The surface this nanobody covered on TdiR, a transcriptional regulatory protein from Hyphomicrobiales, spans two helices and their neighbouring loops. It is a patch of leucine, valine and isoleucine side chains, interspersed with acidic and basic ones. All structures here were computer models, and every effect on binding was predicted from them rather than measured.

Target: MGDLRRTIAVVDDDASIRRSVGRLVNAYGFANIEYASAEAFLVRDPAVAIDCLVLDIDLGGISGIELQHRLKEAGVNLPVIFITALEDNRLRTEAEREGCIAYLRKPFAGSVLIAAIKKALGL

Starting nanobody: EVQLVESGGGLVQAGGSLRLFCAASGFISRSFLEAWLRQAPGKRREWVALIMKSGKQYYADSVKDRFTISRDNAKNTVSLQMNSLKPEDTAIYFCARLWPGLQMLWGQGTQVTVSS

Modelled complex:
Amino acid sequence: MGDLRRTIAVVDDDASIRRSVGRLVNAYGFANIEYASAEAFLVRDPAVAIDCLVLDIDLGGISGIELQHRLKEAGVNLPVIFITALEDNRLRTEAEREGCIAYLRKPFAGSVLIAAIKKALGL
Amino acid sequence: EVQLVESGGGLVQAGGSLRLFCAASGFISRSFLEAWLRQAPGKRREWVALIMKSGKQYYADSVKDRFTISRDNAKNTVSLQMNSLKPEDTAIYFCARLWPGLQMLWGQGTQVTVSS
């Protein structure tokens, strides 16, 4: 029997956020993998299975919205939950048009993120 | 099938320059992106630079303004110009290509050693 836990990828350039989200998802029985950038996520080892993506929009390089576009273009059907400090309704509209699971503004309650993750995984 | 071979590595003093090359056979025009990654001793492999099919370029903060990625579709090559090299740039450098469906291929790597 291998590891049956679902794996949540966290992409955020803020290490404090990555650690907090990682601890939170671990507490609810999920595995986590952290990425400091969209670029790092794109060139990750493809043998590492990812079930859900928690994704910051403002990453400094490739944005979270652009990462979502690139994953879709590459044929990757990965549920996406956005987290962001940005106050831009155009970004929310664009993310929702692309079919994100949820769009959460920082700061967000841990329970709200966990609910979004469970929705993404069909739990 | 695509085969990737890196070249151009070597020993260089801090502040020096090297140019790495990645030769490829097959479908350069079909790849989603090309990238350079590196792995320092005892460290995880990390990305360094990438270039999208569109030509848009991205760099890790640690190499920004010192490294330049370039693509030559006619020669099926990708190169990495590395300037102002630092001892922390010492690593095995790999080129990689990513295709639709996240199929990734990378080469065997080329060693870059930067002495102080």

Residues are numbered sequentially along each chain, not by an antibody scheme. Each round changed the template, meaning the best design so far, and was compared with it.

The first round changed the binder's Tyr58→Leu in CDR2 and Leu98→Lys in CDR3. Binding-wise, the variant was predicted to be impaired. Tyr58 had rested against the target's Glu39, Gly61 and Ile62, while Leu98 only grazed target Leu42. The variant could not be placed reliably, so its contacts were unknown.

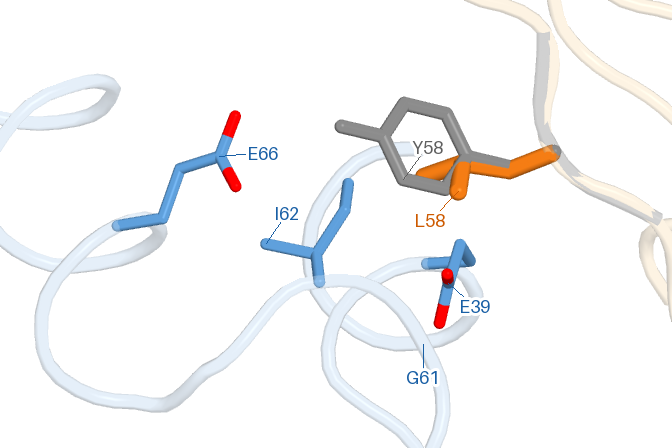
Tyr58→Leu overlaid on the earlier pose near target Glu39, Gly61, Ile62 and Glu66, with the old side chain gray, the new one orange and target residues blue. The close-ups each come from a single predicted structure, whose polar contacts are dashed; the text counts only contacts that most of the models share.

Round two brought Phe32→Val in CDR1 and Tyr58→Ile, and the modelled nanobody bound less readily. Phe32 had leaned on the target's Leu42 and Arg70. Trading two broad rings for short, branched side chains may have removed too much packing surface, though no trustworthy pose emerged to show it.

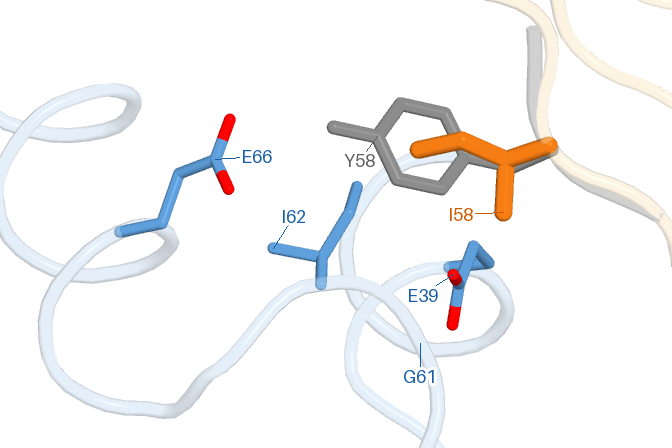
Tyr58→Ile overlaid on the earlier pose, with target Glu39, Gly61, Ile62 and Glu66.

The predicted effect of the next pair, Leu50→Asn in CDR2 and Leu98→Tyr, was negative. Leu50 had lain against target Glu39, and Leu98 at the edge of target Leu42. One position became more polar and the other bulkier, but with the binding geometry uncertain, neither could be singled out.

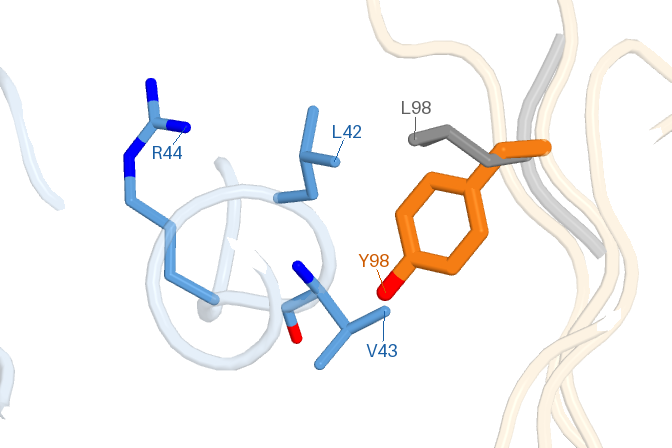
Leu98→Tyr overlaid on the earlier pose, beside target Leu42, Val43 and Arg44.

With Leu98→Met and Leu102→Ile, both in CDR3, computed binding was essentially unchanged. Met98 brushed the target's Leu42 and Ile102 sat against its Val76, just as the leucines had. These similar hydrophobic side chains apparently did the same job, and the template stayed as it was.

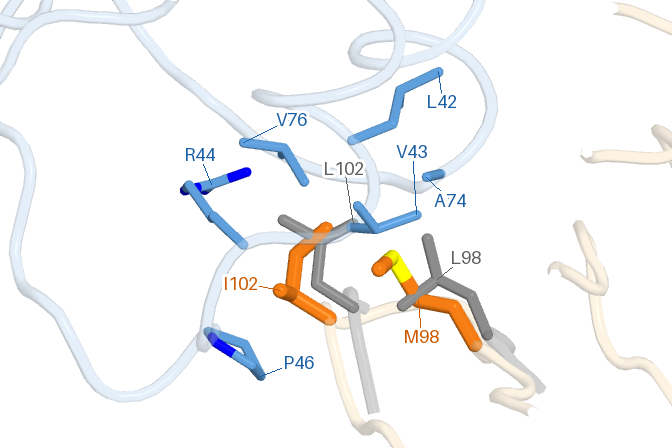
Leu102→Ile and Leu98→Met, with target residues including Leu42, Val43 and Val76.

Round five made Tyr58→Ile alone, and the nanobody was expected to bind less readily. The model gave no dependable pose, but this time a single change was responsible. Isoleucine is hydrophobic too, so the tyrosine probably offered something more along target Glu39, Gly61 and Ile62: its flat ring, its hydroxyl or both.

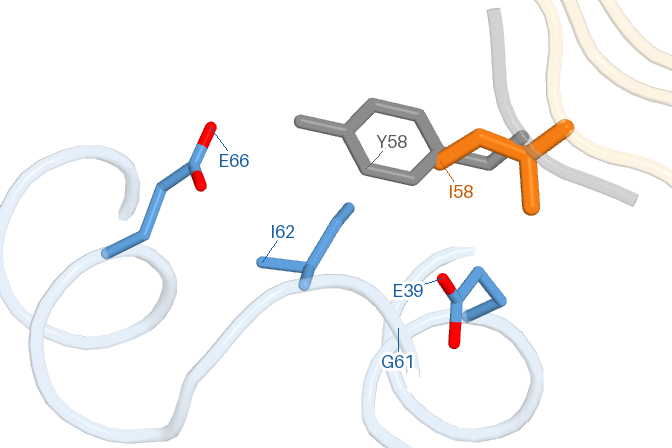
Tyr58→Ile beside target Glu39, Gly61, Ile62 and Glu66.

The computed effect of Leu98→Ser with Leu102→Arg was roughly neutral. Ser98 made no consistent contact, and Arg102 gave up the leucine's packing on target Val76 to skim target Ala74. Losing both leucines at so little cost suggested that neither was an anchor. The changes were not kept.

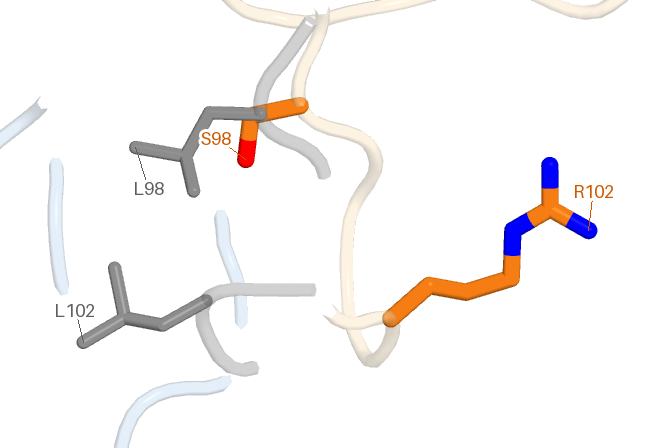
Leu102→Arg and Leu98→Ser, with the old binder overlaid on the new pose and no target residue near enough to draw.

Round seven combined Phe32→Tyr with Tyr58→Asn, and predicted binding was impaired. The first change added a hydroxyl to the ring that had met target Leu42 and Arg70, while the second removed the ring beside target Ile62. The pose was unresolved, and losing Tyr58 may have been enough to explain the result.

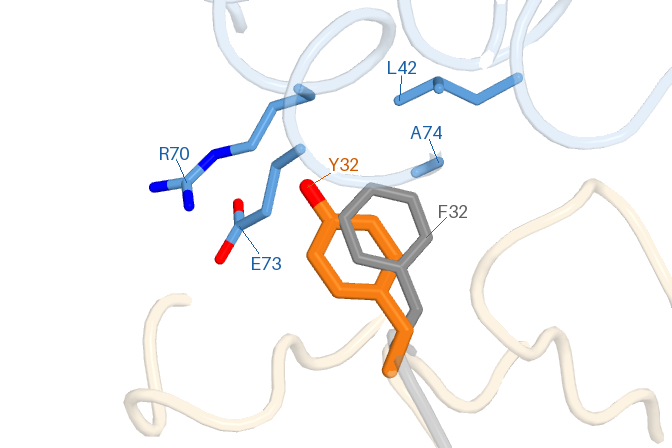
Phe32→Tyr overlaid on the earlier pose, with target Leu42, Arg70, Glu73 and Ala74.

Carrying Leu33→Phe in CDR1 and Tyr58→Asn, the nanobody was predicted to bind less readily. Leu33 had touched the target's Leu42, but no reliable pose showed whether phenylalanine fitted there. Asparagine can hydrogen-bond yet lacks tyrosine's reach and flat face, making position 58 a plausible cause again.

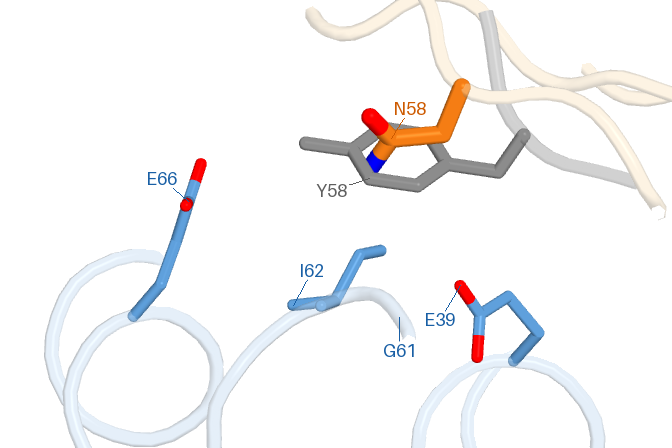
Tyr58→Asn near target Glu39, Gly61, Ile62 and Glu66.

Round nine introduced Ser54→Asp in CDR2 and Pro100→Thr in CDR3, with a strongly positive effect on predicted binding. Ser54 had made no lasting contact, whereas Asp54 formed a salt bridge with the target's Arg70. Thr100, like the proline, only grazed target Ala74. The charge pairing was the likeliest explanation, although replacing a rigid proline could also have helped the loop settle. Both changes entered the template.

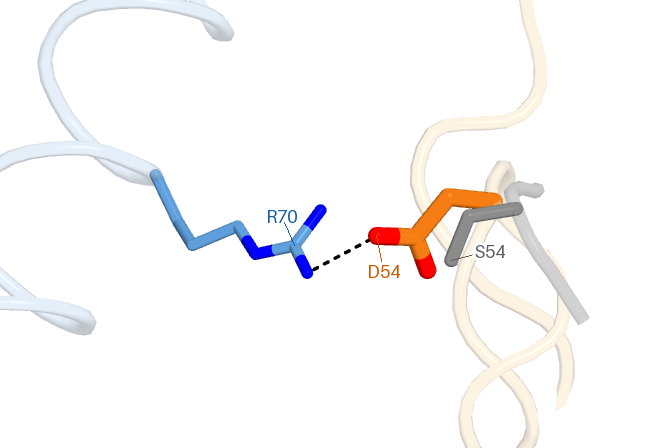
Ser54→Asp beside target Arg70.

Binding-wise, the Met52→Phe variant was improved in the model. In CDR2, methionine had touched only the target's Arg70, while phenylalanine also reached its Leu42 and Ile62. The ring appeared to join these two hydrophobic side chains and the arginine into one packed cluster. Elsewhere, binder Thr100 settled against target Ala74. Phe52 was carried forward.

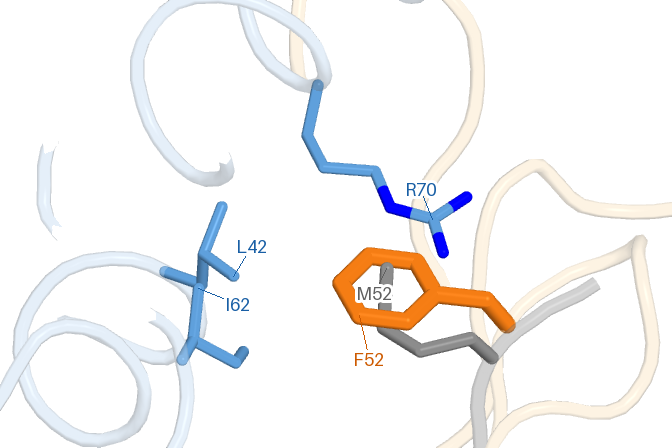
Met52→Phe among target Leu42, Ile62 and Arg70.

Next came Ala35→Asn in CDR1 and Leu102→Tyr, and the nanobody was expected to bind far less readily. Asn35 brushed target Val43 as alanine had. Tyr102 kept the contact with target Val76, added packing on the target's Arg44 and Pro46, and hydrogen-bonded to that arginine and to the backbone of target Phe41 and Leu42. Binder Leu50 also reached target Ile62.

These richer contacts did not explain the loss. Burying a polar asparagine or accommodating a bulky tyrosine may have been costly, but the two were never tried separately.

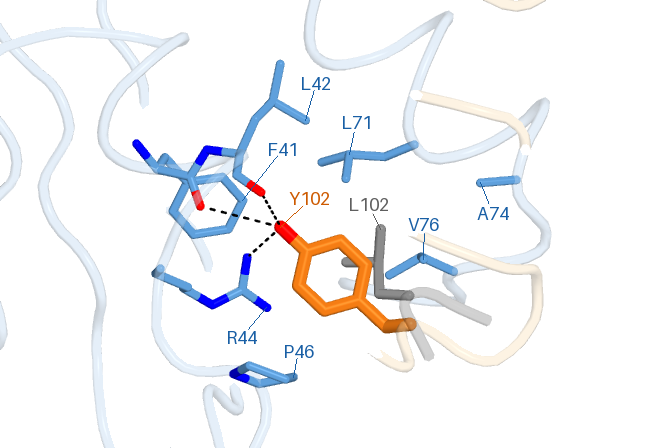
Leu102→Tyr with target residues including Phe41, Leu42, Arg44, Pro46 and Val76.

The modelled effect of Phe32→Trp with Met104→Ile in CDR3 was positive. Phe32 had by then been resting on the target's Arg70 and Ala74, and the larger tryptophan covered its Leu42 as well. Ile104 kept methionine's contact with target Val43 and exchanged target Pro46 for Arg44.

The wider interface shifted too. The binder's framework Arg45 gained a salt bridge to target Asp45, and binder Leu98 and Leu102 packed against target Leu42 and Arg44, respectively. Target Ala74 lost its packing with binder Thr100 and its backbone hydrogen bond to binder Gly101. Credit belonged to the pair, and both joined the template.

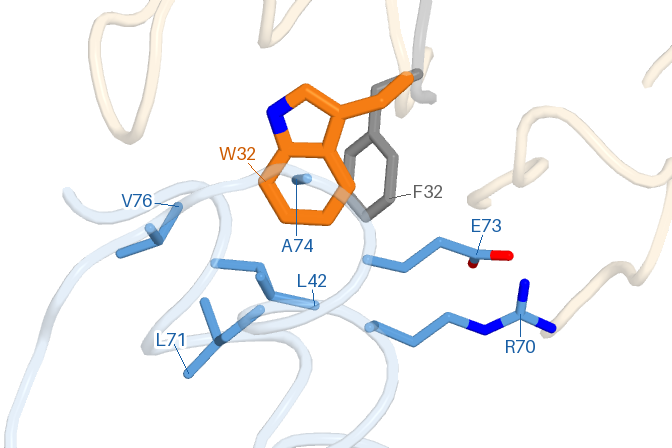
Phe32→Trp with target residues including Leu42, Arg70 and Ala74.

Round thirteen tried Trp32→Leu, which impaired predicted binding. Leucine held on to target Ala74 but reached neither Leu42 nor Arg70. The binder's Arg45 salt bridge and CDR3's packing on target Arg44 disappeared. The Gly101 hydrogen bond returned and CDR3 picked up target Leu71 and Pro46, evidently without making up the difference. A broad ring seemed necessary to span this part of the surface.

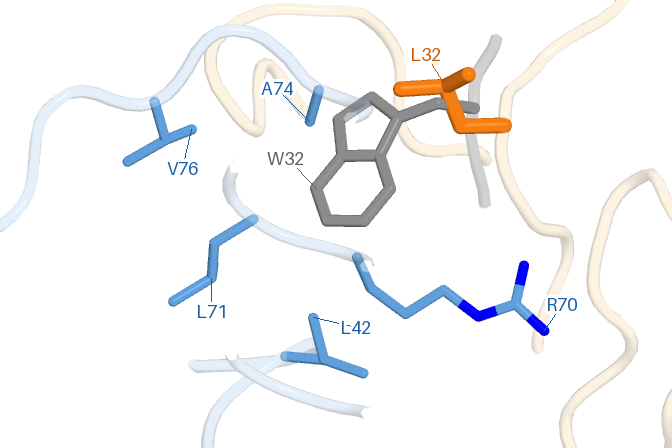
Trp32→Leu with target Leu42, Arg70, Leu71, Ala74 and Val76.

After Leu98→Val, the modelled nanobody bound about as before. Leucine had packed against the target's Leu42, while the shorter valine only skimmed that residue and neighbouring Val43. Close packing here appeared to add little, and the template retained leucine.

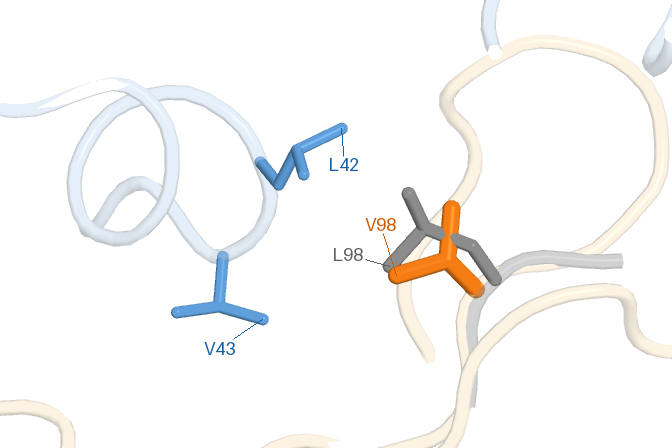
Leu98→Val near target Leu42 and Val43.

The predicted effect of Leu50→Val with Tyr58→Arg was strongly negative. Val50 hardly reached target Glu39, on which leucine had rested. In this template, Tyr58 lay along the target's Gly61, Ile62 and Glu66 and hydrogen-bonded to that glutamate. Arg58 touched target Glu39 and Ile62 but formed no salt bridge, despite the nearby acids.

Binder Lys56 also came close to the like-charged target Arg70, and the bridge from binder Arg45 was lost. Looser packing and charge repulsion probably both contributed, though the blame could not be divided between the changes.

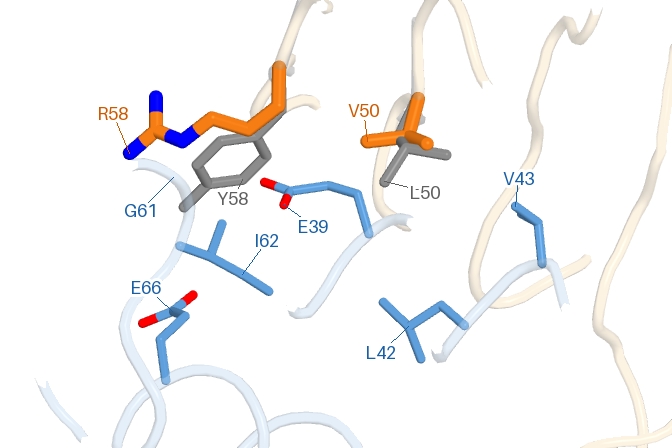
Tyr58→Arg and Leu50→Val with target residues including Glu39, Gly61, Ile62 and Glu66.

With Leu33→Val, computed binding was about the same. Leucine had touched target Leu42, whereas valine made no regular contact. Binder Trp32 and Phe52 may already have covered that residue well enough, and the change was not adopted.

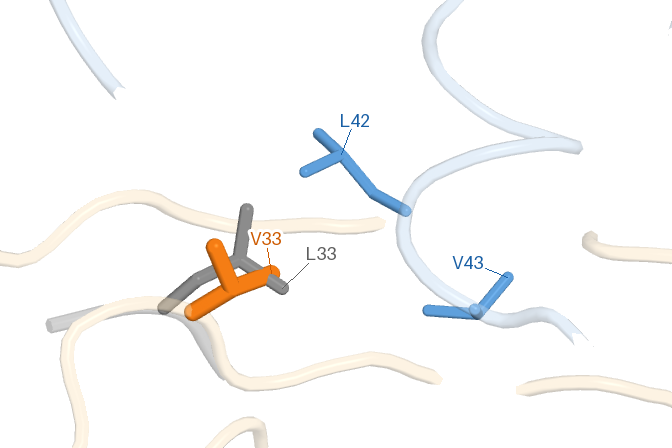
Leu33→Val near target Leu42 and Val43.

The best design overall was the template from round twelve, carrying Phe32→Trp, Met52→Phe, Ser54→Asp, Pro100→Thr and Met104→Ile. It was predicted to bind far better than the starting nanobody, with a confidently modelled interface.

Final nanobody: EVQLVESGGGLVQAGGSLRLFCAASGFISRSWLEAWLRQAPGKRREWVALIFKDGKQYYADSVKDRFTISRDNAKNTVSLQMNSLKPEDTAIYFCARLWTGLQILWGQGTQVTVSS

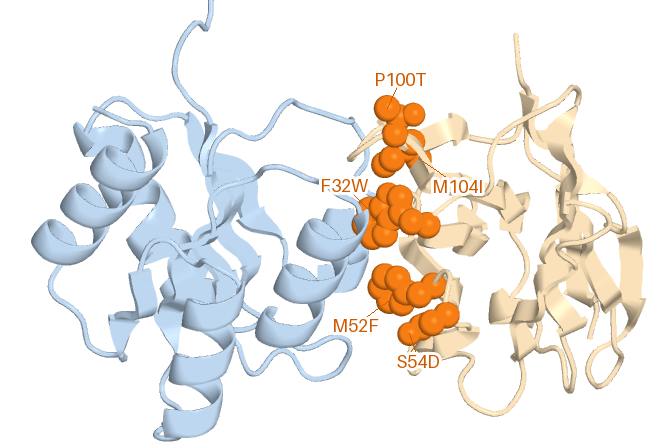
The whole final complex, with the target pale blue, the binder pale orange and side chains that differ from the start shown as orange spheres.

On this target, the predictions favored aromatic rings around Leu42, Ile62 and Arg70, supplied by tryptophan at binder position 32 and phenylalanine at 52. They also favored tyrosine at binder position 58, lying along target Gly61 and Ile62 and hydrogen-bonding to Glu66. Every variant that replaced it fared worse.

Around those rings, the preferred design matched charges, with binder Asp54 facing target Arg70, binder Lys56 facing Glu66 and binder Arg45 facing Asp45. Its hydrophobic Leu37 and Ile104 covered target Val43, and its Trp47 and Leu50 rested on target Glu39, although none of these was tested alone. Binder positions 33, 98 and 102 tolerated some substitutions without gaining from them.

The predictions argued against shrinking the ring at binder position 32, giving up Tyr58, or combining Asn35 with Tyr102. More tentatively, they discouraged shortening Leu50, making it polar, or bringing positive charge near the target's Arg70.